The target is bacterial 6,7-dimethyl-8-ribityllumazine synthase.

Target sequence: MSGSGEPQIPAIDASGLRLGIVASTWHTEICEALLAGARKVAAQSGIDSPTVVRVLGAIELPVVAQELARSHEAVIALGVVIRGETPHFNYVCDAVTQGLTRVALDASTPVANGVLTTDTEEQALNRAGLATSVEDKGAQAAGAALTAALTLRDLRARS

Starting binder sequence: SDGWSEEDREFFEYLALSVRSMVGMGANEGQARAFARALADVGVEQDMLDELREVFEEAVREAQ

All structures and effects on binding described here were computed, and none has been tested by experiment.

## Mutant 1: A36L

A36L, in the binder's second helix, was predicted to be neutral. Neither the starting binder nor the mutant could be placed reliably on the target, so there were no contacts by which to judge the larger side chain. The starting design remained the parent sequence.

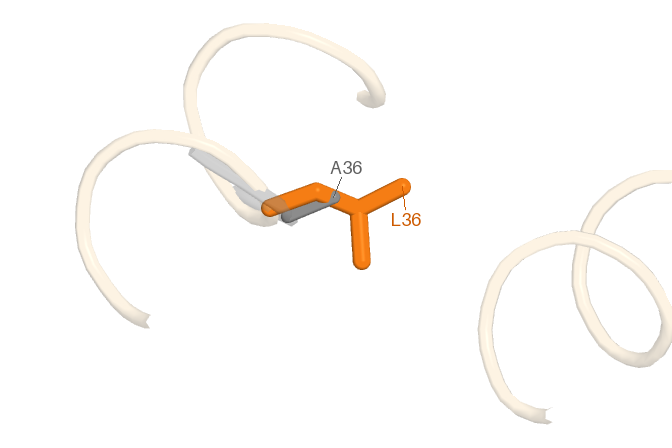
A36L, with the old side chain in gray and the new one in orange; target residues, blue in other close-ups, are too distant to appear. Each close-up shows one of several predicted models, with close polar atoms joined by dashes; the text goes by what most predictions agree on, which may be fewer bonds.

## Mutant 2: F11K

F11K ranked lower than the parent sequence and was dropped. It exchanged an aromatic ring in the first helix for a flexible, positively charged chain. With the binding mode uncertain both before and after, no particular contact could account for the decline.

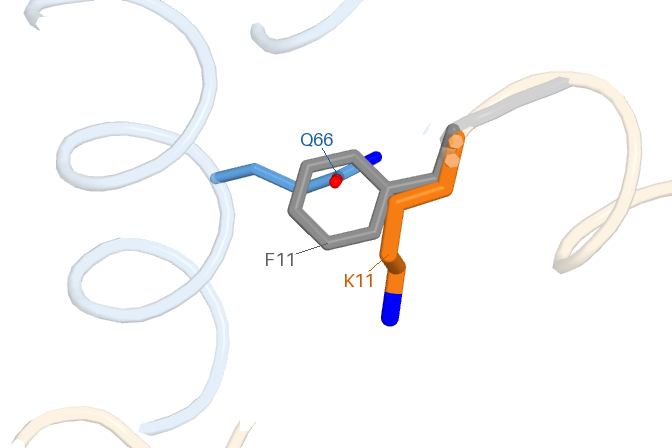
F11K with target Gln66, the old binder superimposed on the new pose.

## Mutant 3: V42F

Predicted binding was weaker with V42F, which put a bulky ring in place of a compact side chain in the second helix. This binder also lacked a dependable position on the target, leaving the cause unresolved. The parent sequence kept Val42.

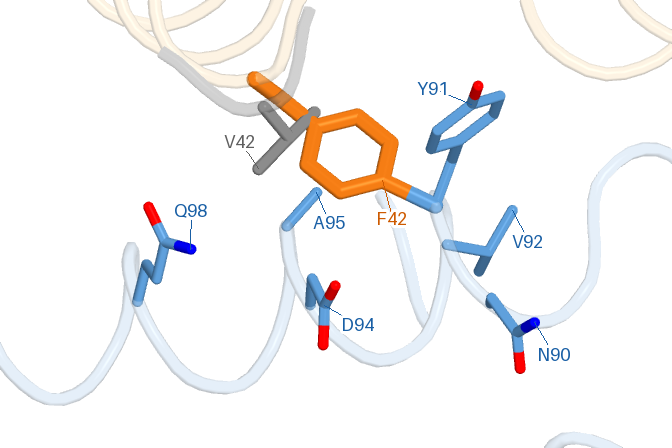
V42F among target residues including Tyr91, Asp94, Ala95 and Gln98.

## Mutant 4: Q31H

Q31H, in the second helix, was predicted to improve binding greatly. The binder now took up a well-defined position, in which its His31 rested against target Val63 and formed a hydrogen bond with target Glu67. Histidine combines a flat ring with polar nitrogens, which plausibly suited a spot where a hydrophobic residue and an acid lie one helical turn apart. This mutant became the parent sequence.

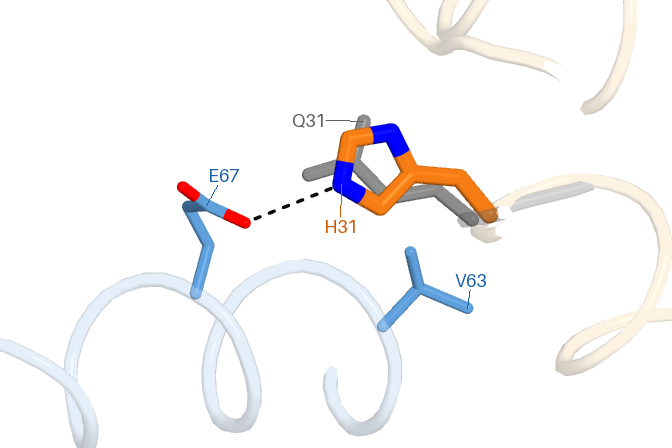
Q31H beside target Val63 and Glu67.

## Mutant 5: G43W

G43W ranked far worse than the new parent sequence and was discarded. Gly43, in a binder loop, had only grazed target Tyr91, and with tryptophan there the complex was no longer modeled reliably. The large ring may have lacked room, or the loop may have needed a backbone shape that glycine adopts most easily.

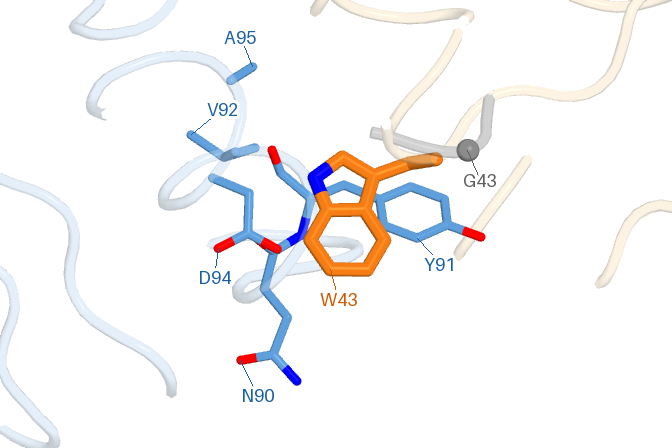
G43W superimposed on the earlier design's pose, with target residues including Asn90, Tyr91 and Asp94.

## Mutant 6: E10Y

E10Y was predicted to be strongly deleterious. Glu10, in the binder's first helix, had lain against target Pro87, whereas the mutant had no trustworthy placement. Aromatic rings often stack well on proline, so the old contact alone did not explain this result. The glutamate was retained.

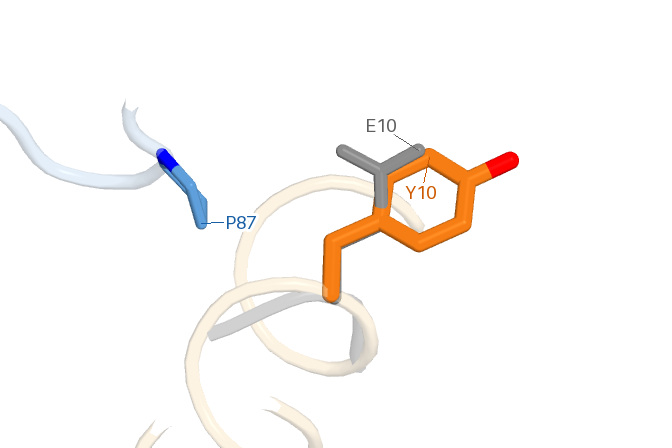
E10Y overlaid on the earlier design's pose, next to target Pro87.

## Mutant 7: S21D

With S21D, predicted binding was much stronger. Ser21, in the binder's first helix, had simply touched target Leu56. Aspartate preserved that contact, added a hydrogen bond to the Leu56 backbone and also met target Glu60.

A carboxylate is a good acceptor for a backbone NH, and that bond may have anchored the helix. The gain came despite the nearby negative charge of target Glu60 and the loss of packing between binder Arg37 and target Arg102. S21D joined Q31H in the parent sequence.

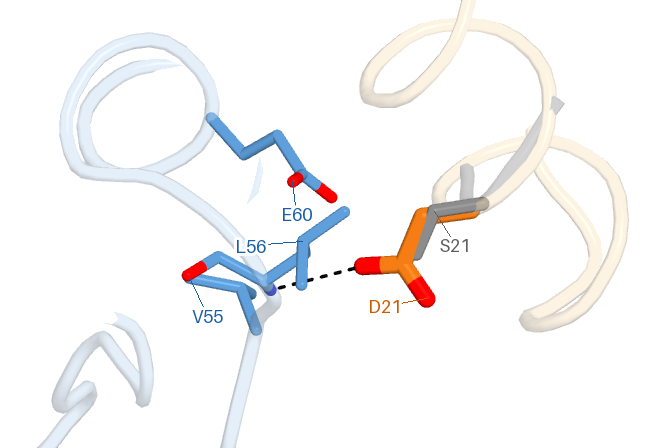
S21D with target Val55, Leu56 and Glu60.

## Mutant 8: R33E

The charge reversal R33E left the ranking essentially unchanged. Neither arginine nor glutamate at this second-helix position made a persistent contact with the target, which probably explains why so drastic a swap mattered so little. It was not carried forward.

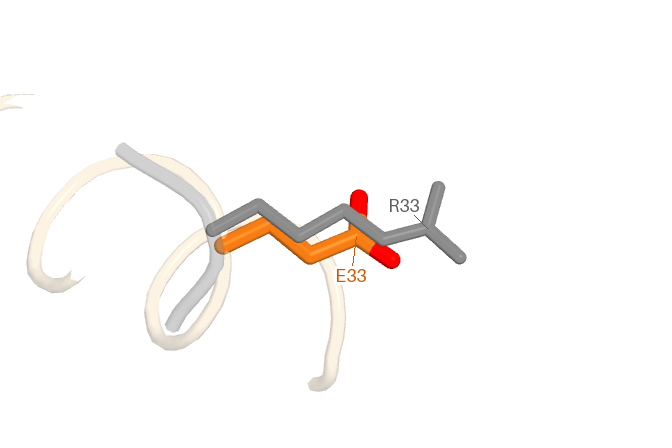
R33E, with no target residue near enough to be shown.

## Mutant 9: A38M

A38M was predicted to be beneficial. Ala38, in the binder's second helix, had scarcely reached target Ala95, while methionine settled against target Ile59, Pro62 and Ala95. Its long, flexible, nonpolar chain appeared to fill hydrophobic space that alanine had left open. The parent sequence now carried S21D+Q31H+A38M.

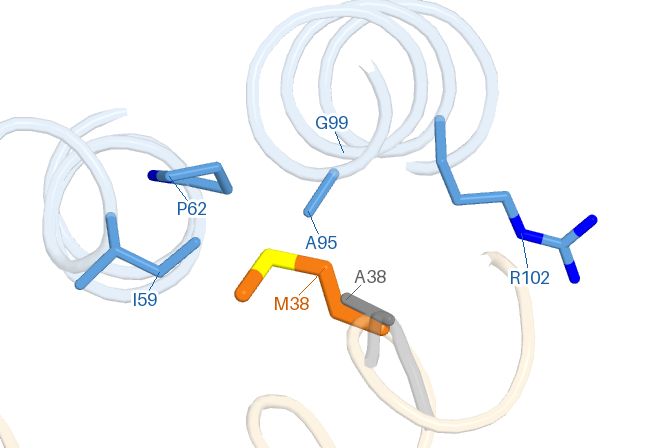
A38M with target Ile59, Pro62, Ala95, Gly99 and Arg102.

## Mutant 10: V42M

V42M, one turn farther along the same helix, was predicted to impair binding severely. Methionine retained the valine's contacts with target Asp94 and Ala95 and extended to Gln98, but binder Met38 lost its packing against target Ala95. The neighboring methionines may have competed for space, so that a new contact came at the expense of a more useful one. Together with V42F, this suggested a limit on size here, and binder Val42 stayed.

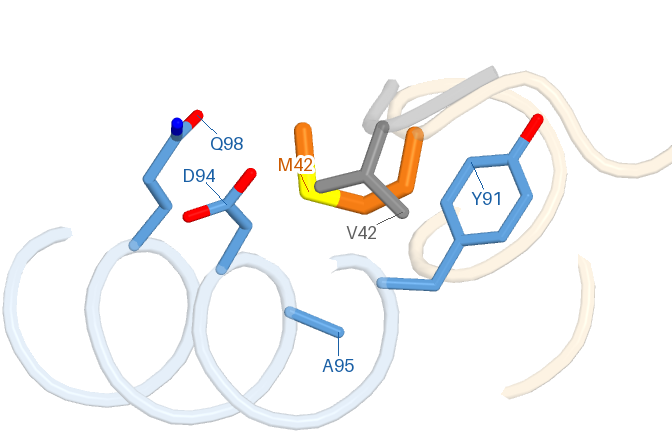
V42M with target Tyr91, Asp94, Ala95 and Gln98.

## Mutant 11: M25N

M25N ranked about level with the parent sequence and was not adopted. Met25, late in the binder's first helix, had packed against target Val55, whereas the shorter, polar asparagine only brushed target Arg54 and Val55. That hydrophobic contact seemed to contribute little.

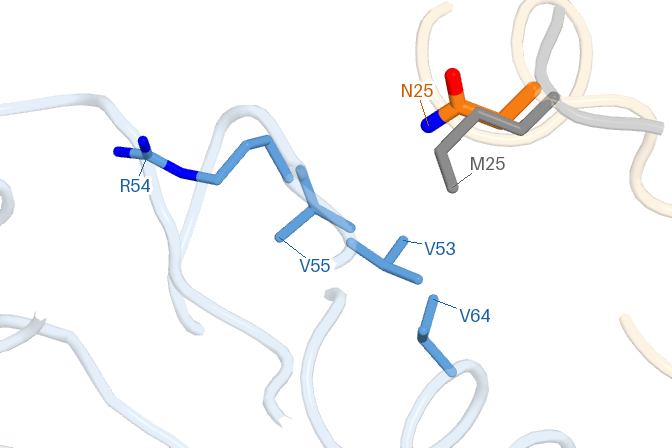
M25N near target Val53, Arg54, Val55 and Val64.

## Mutant 12: D21Y

D21Y weakened predicted binding. Tyrosine gave up the aspartate's hydrogen bond to the backbone of target Leu56, bonding instead to the backbone of target Arg54 and lying against Val55 and Leu56.

The effects spread along the first helix. Binder Leu17 gained contact with target Leu56, but binder Tyr14, Leu15 and Met25 lost their packing against target Trp26, Ile59 and Val55, respectively. Accommodating the ring may have shifted the helix. The parent sequence kept Asp21.

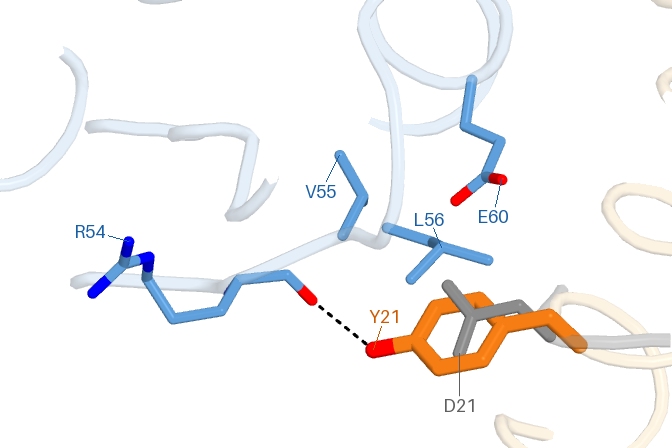
D21Y with target Arg54, Val55, Leu56 and Glu60.

## Mutant 13: G43Y

G43Y ranked far lower than the parent sequence and was set aside. The light touch of binder Gly43 on target Tyr91 gave way to a complex with no reliable arrangement. Tyrosine thus behaved like tryptophan, supporting the inference that this loop position could not accommodate a large ring or could not spare its glycine.

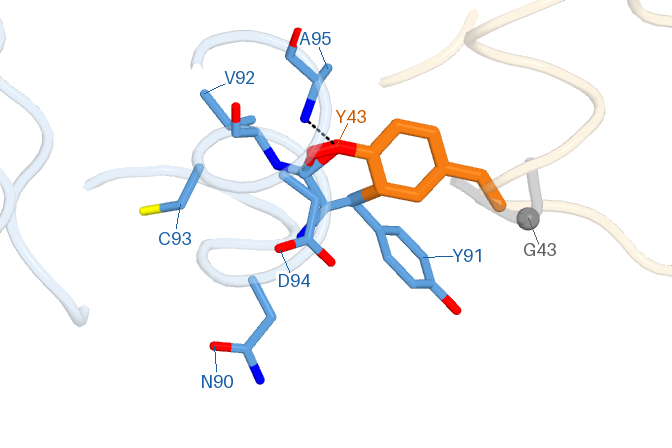
G43Y with the target stretch from Asn90 to Ala95.

## Mutant 14: H31Y

H31Y was predicted to impair binding. Tyrosine still formed a hydrogen bond with target Glu67, but it packed against that glutamate and no longer against target Val63. The hydrogen bond alone therefore seemed insufficient, and the smaller histidine probably had a better reach for engaging both neighbors. Binder His31 was retained.

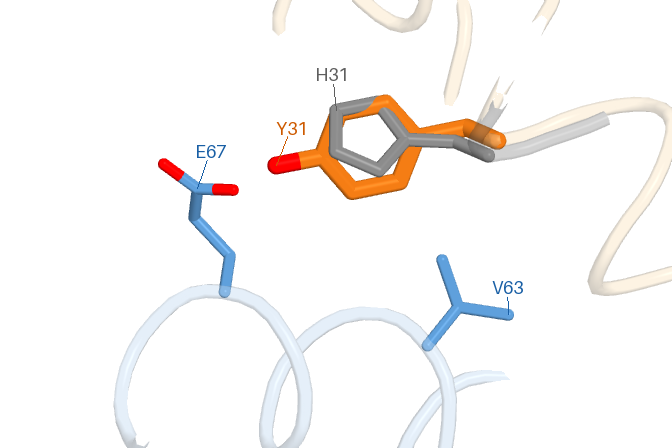
H31Y beside target Val63 and Glu67.

## Mutant 15: F11S

F11S ranked worse and was not kept. Binder Phe11 had covered target Pro87, His88 and Tyr91. Serine still touched His88 and hydrogen-bonded to Tyr91, but no longer reached Pro87. Elsewhere, binder Val42 picked up target Tyr91, while binder Tyr14 lost target Val92. The new polar bond apparently could not replace the ring's broad surface, a reading also consistent with F11K.

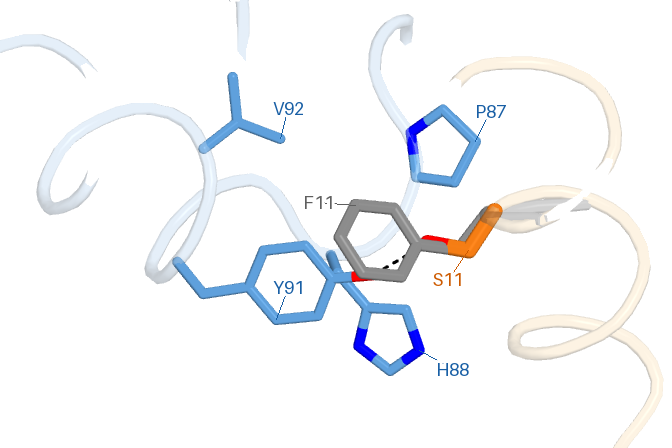
F11S with target Pro87, His88, Tyr91 and Val92.

## Mutant 16: E10D

Predicted binding was about the same with E10D, and the parent sequence was left alone. Aspartate lay against target Pro87 just as glutamate had. Set beside E10Y, this suggested that the binder tolerated a shorter acid here much better than an aromatic ring, although charge and shape were not tested separately.

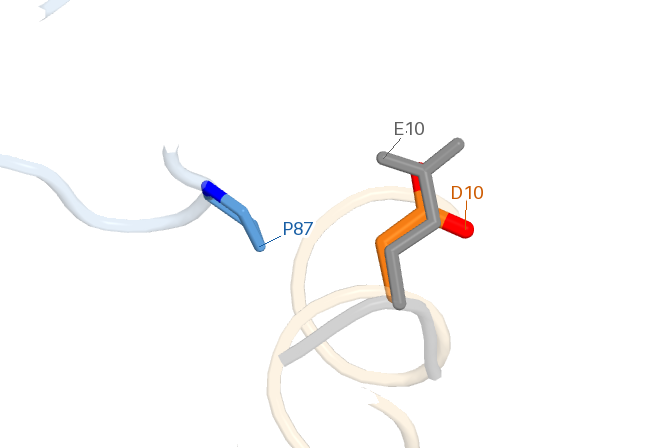
E10D next to target Pro87.

## Mutant 17: Y14H

Y14H, in the first helix, was predicted to be neutral. Binder Tyr14 had contacted target Trp26, Ile59, Thr86, Pro87 and Val92, and histidine retained only Pro87. The contacts did not explain why so much packing could be lost without a clear penalty, a reminder that a well-surrounded residue need not be indispensable. The mutation was not carried forward.

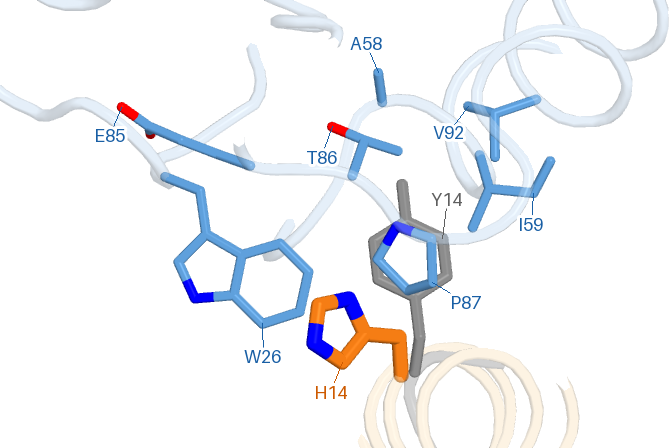
Y14H among target residues including Trp26, Ile59, Thr86, Pro87 and Val92.

## The final design and the target's preferences

The best design was S21D+Q31H+A38M. It ranked far higher than the starting binder and, unlike it, had a confidently modeled interface.

Final binder sequence: SDGWSEEDREFFEYLALSVRDMVGMGANEGHARAFARMLADVGVEQDMLDELREVFEEAVREAQ

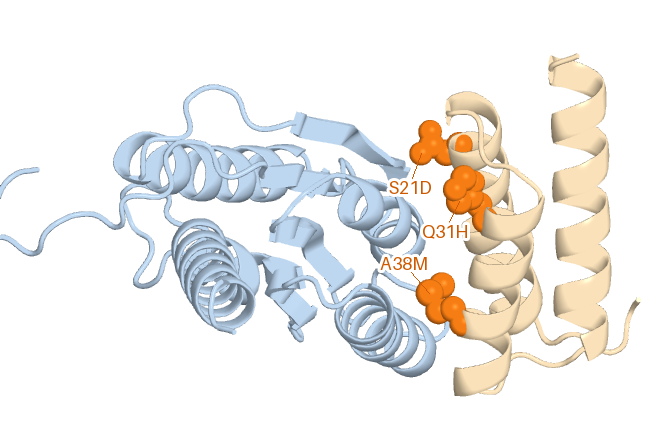
The whole final complex, with the target in pale blue, the binder in pale orange and the side chains changed by S21D+Q31H+A38M as orange spheres.

The predictions favored a binder that combined well-placed hydrogen bonds with closely fitted hydrophobic packing. The largest gains came from histidine at binder position 31, engaging both Val63 and Glu67 of the target, and aspartate at position 21, bonding to the backbone of target Leu56. A flexible, nonpolar methionine at position 38 added a further gain, apparently by reaching target Ile59, Pro62 and Ala95.

Among the residues tried, the models also preferred an aromatic ring at binder position 11, compact valine at 42, glycine at 43 and either acid at 10. Binder positions 14, 25 and 33 each tolerated the one substitution made. In the final model, binder Leu15, Met22, Phe35 and Leu39 together covered target Ile59 and Val63. Binder Glu7 and Asp8 hydrogen-bonded to target His88, and binder Ser18 to target Glu60. These supporting residues were never mutated, so their individual importance remained unknown.

The predictions argued most strongly against large aromatic residues at binder position 43, tyrosine at 10 and methionine at 42. They also disfavored phenylalanine at 42, tyrosine at 21 or 31, and serine or lysine at 11. Where a larger side chain gains a contact with this target, the models favor checking that its neighbors have kept theirs.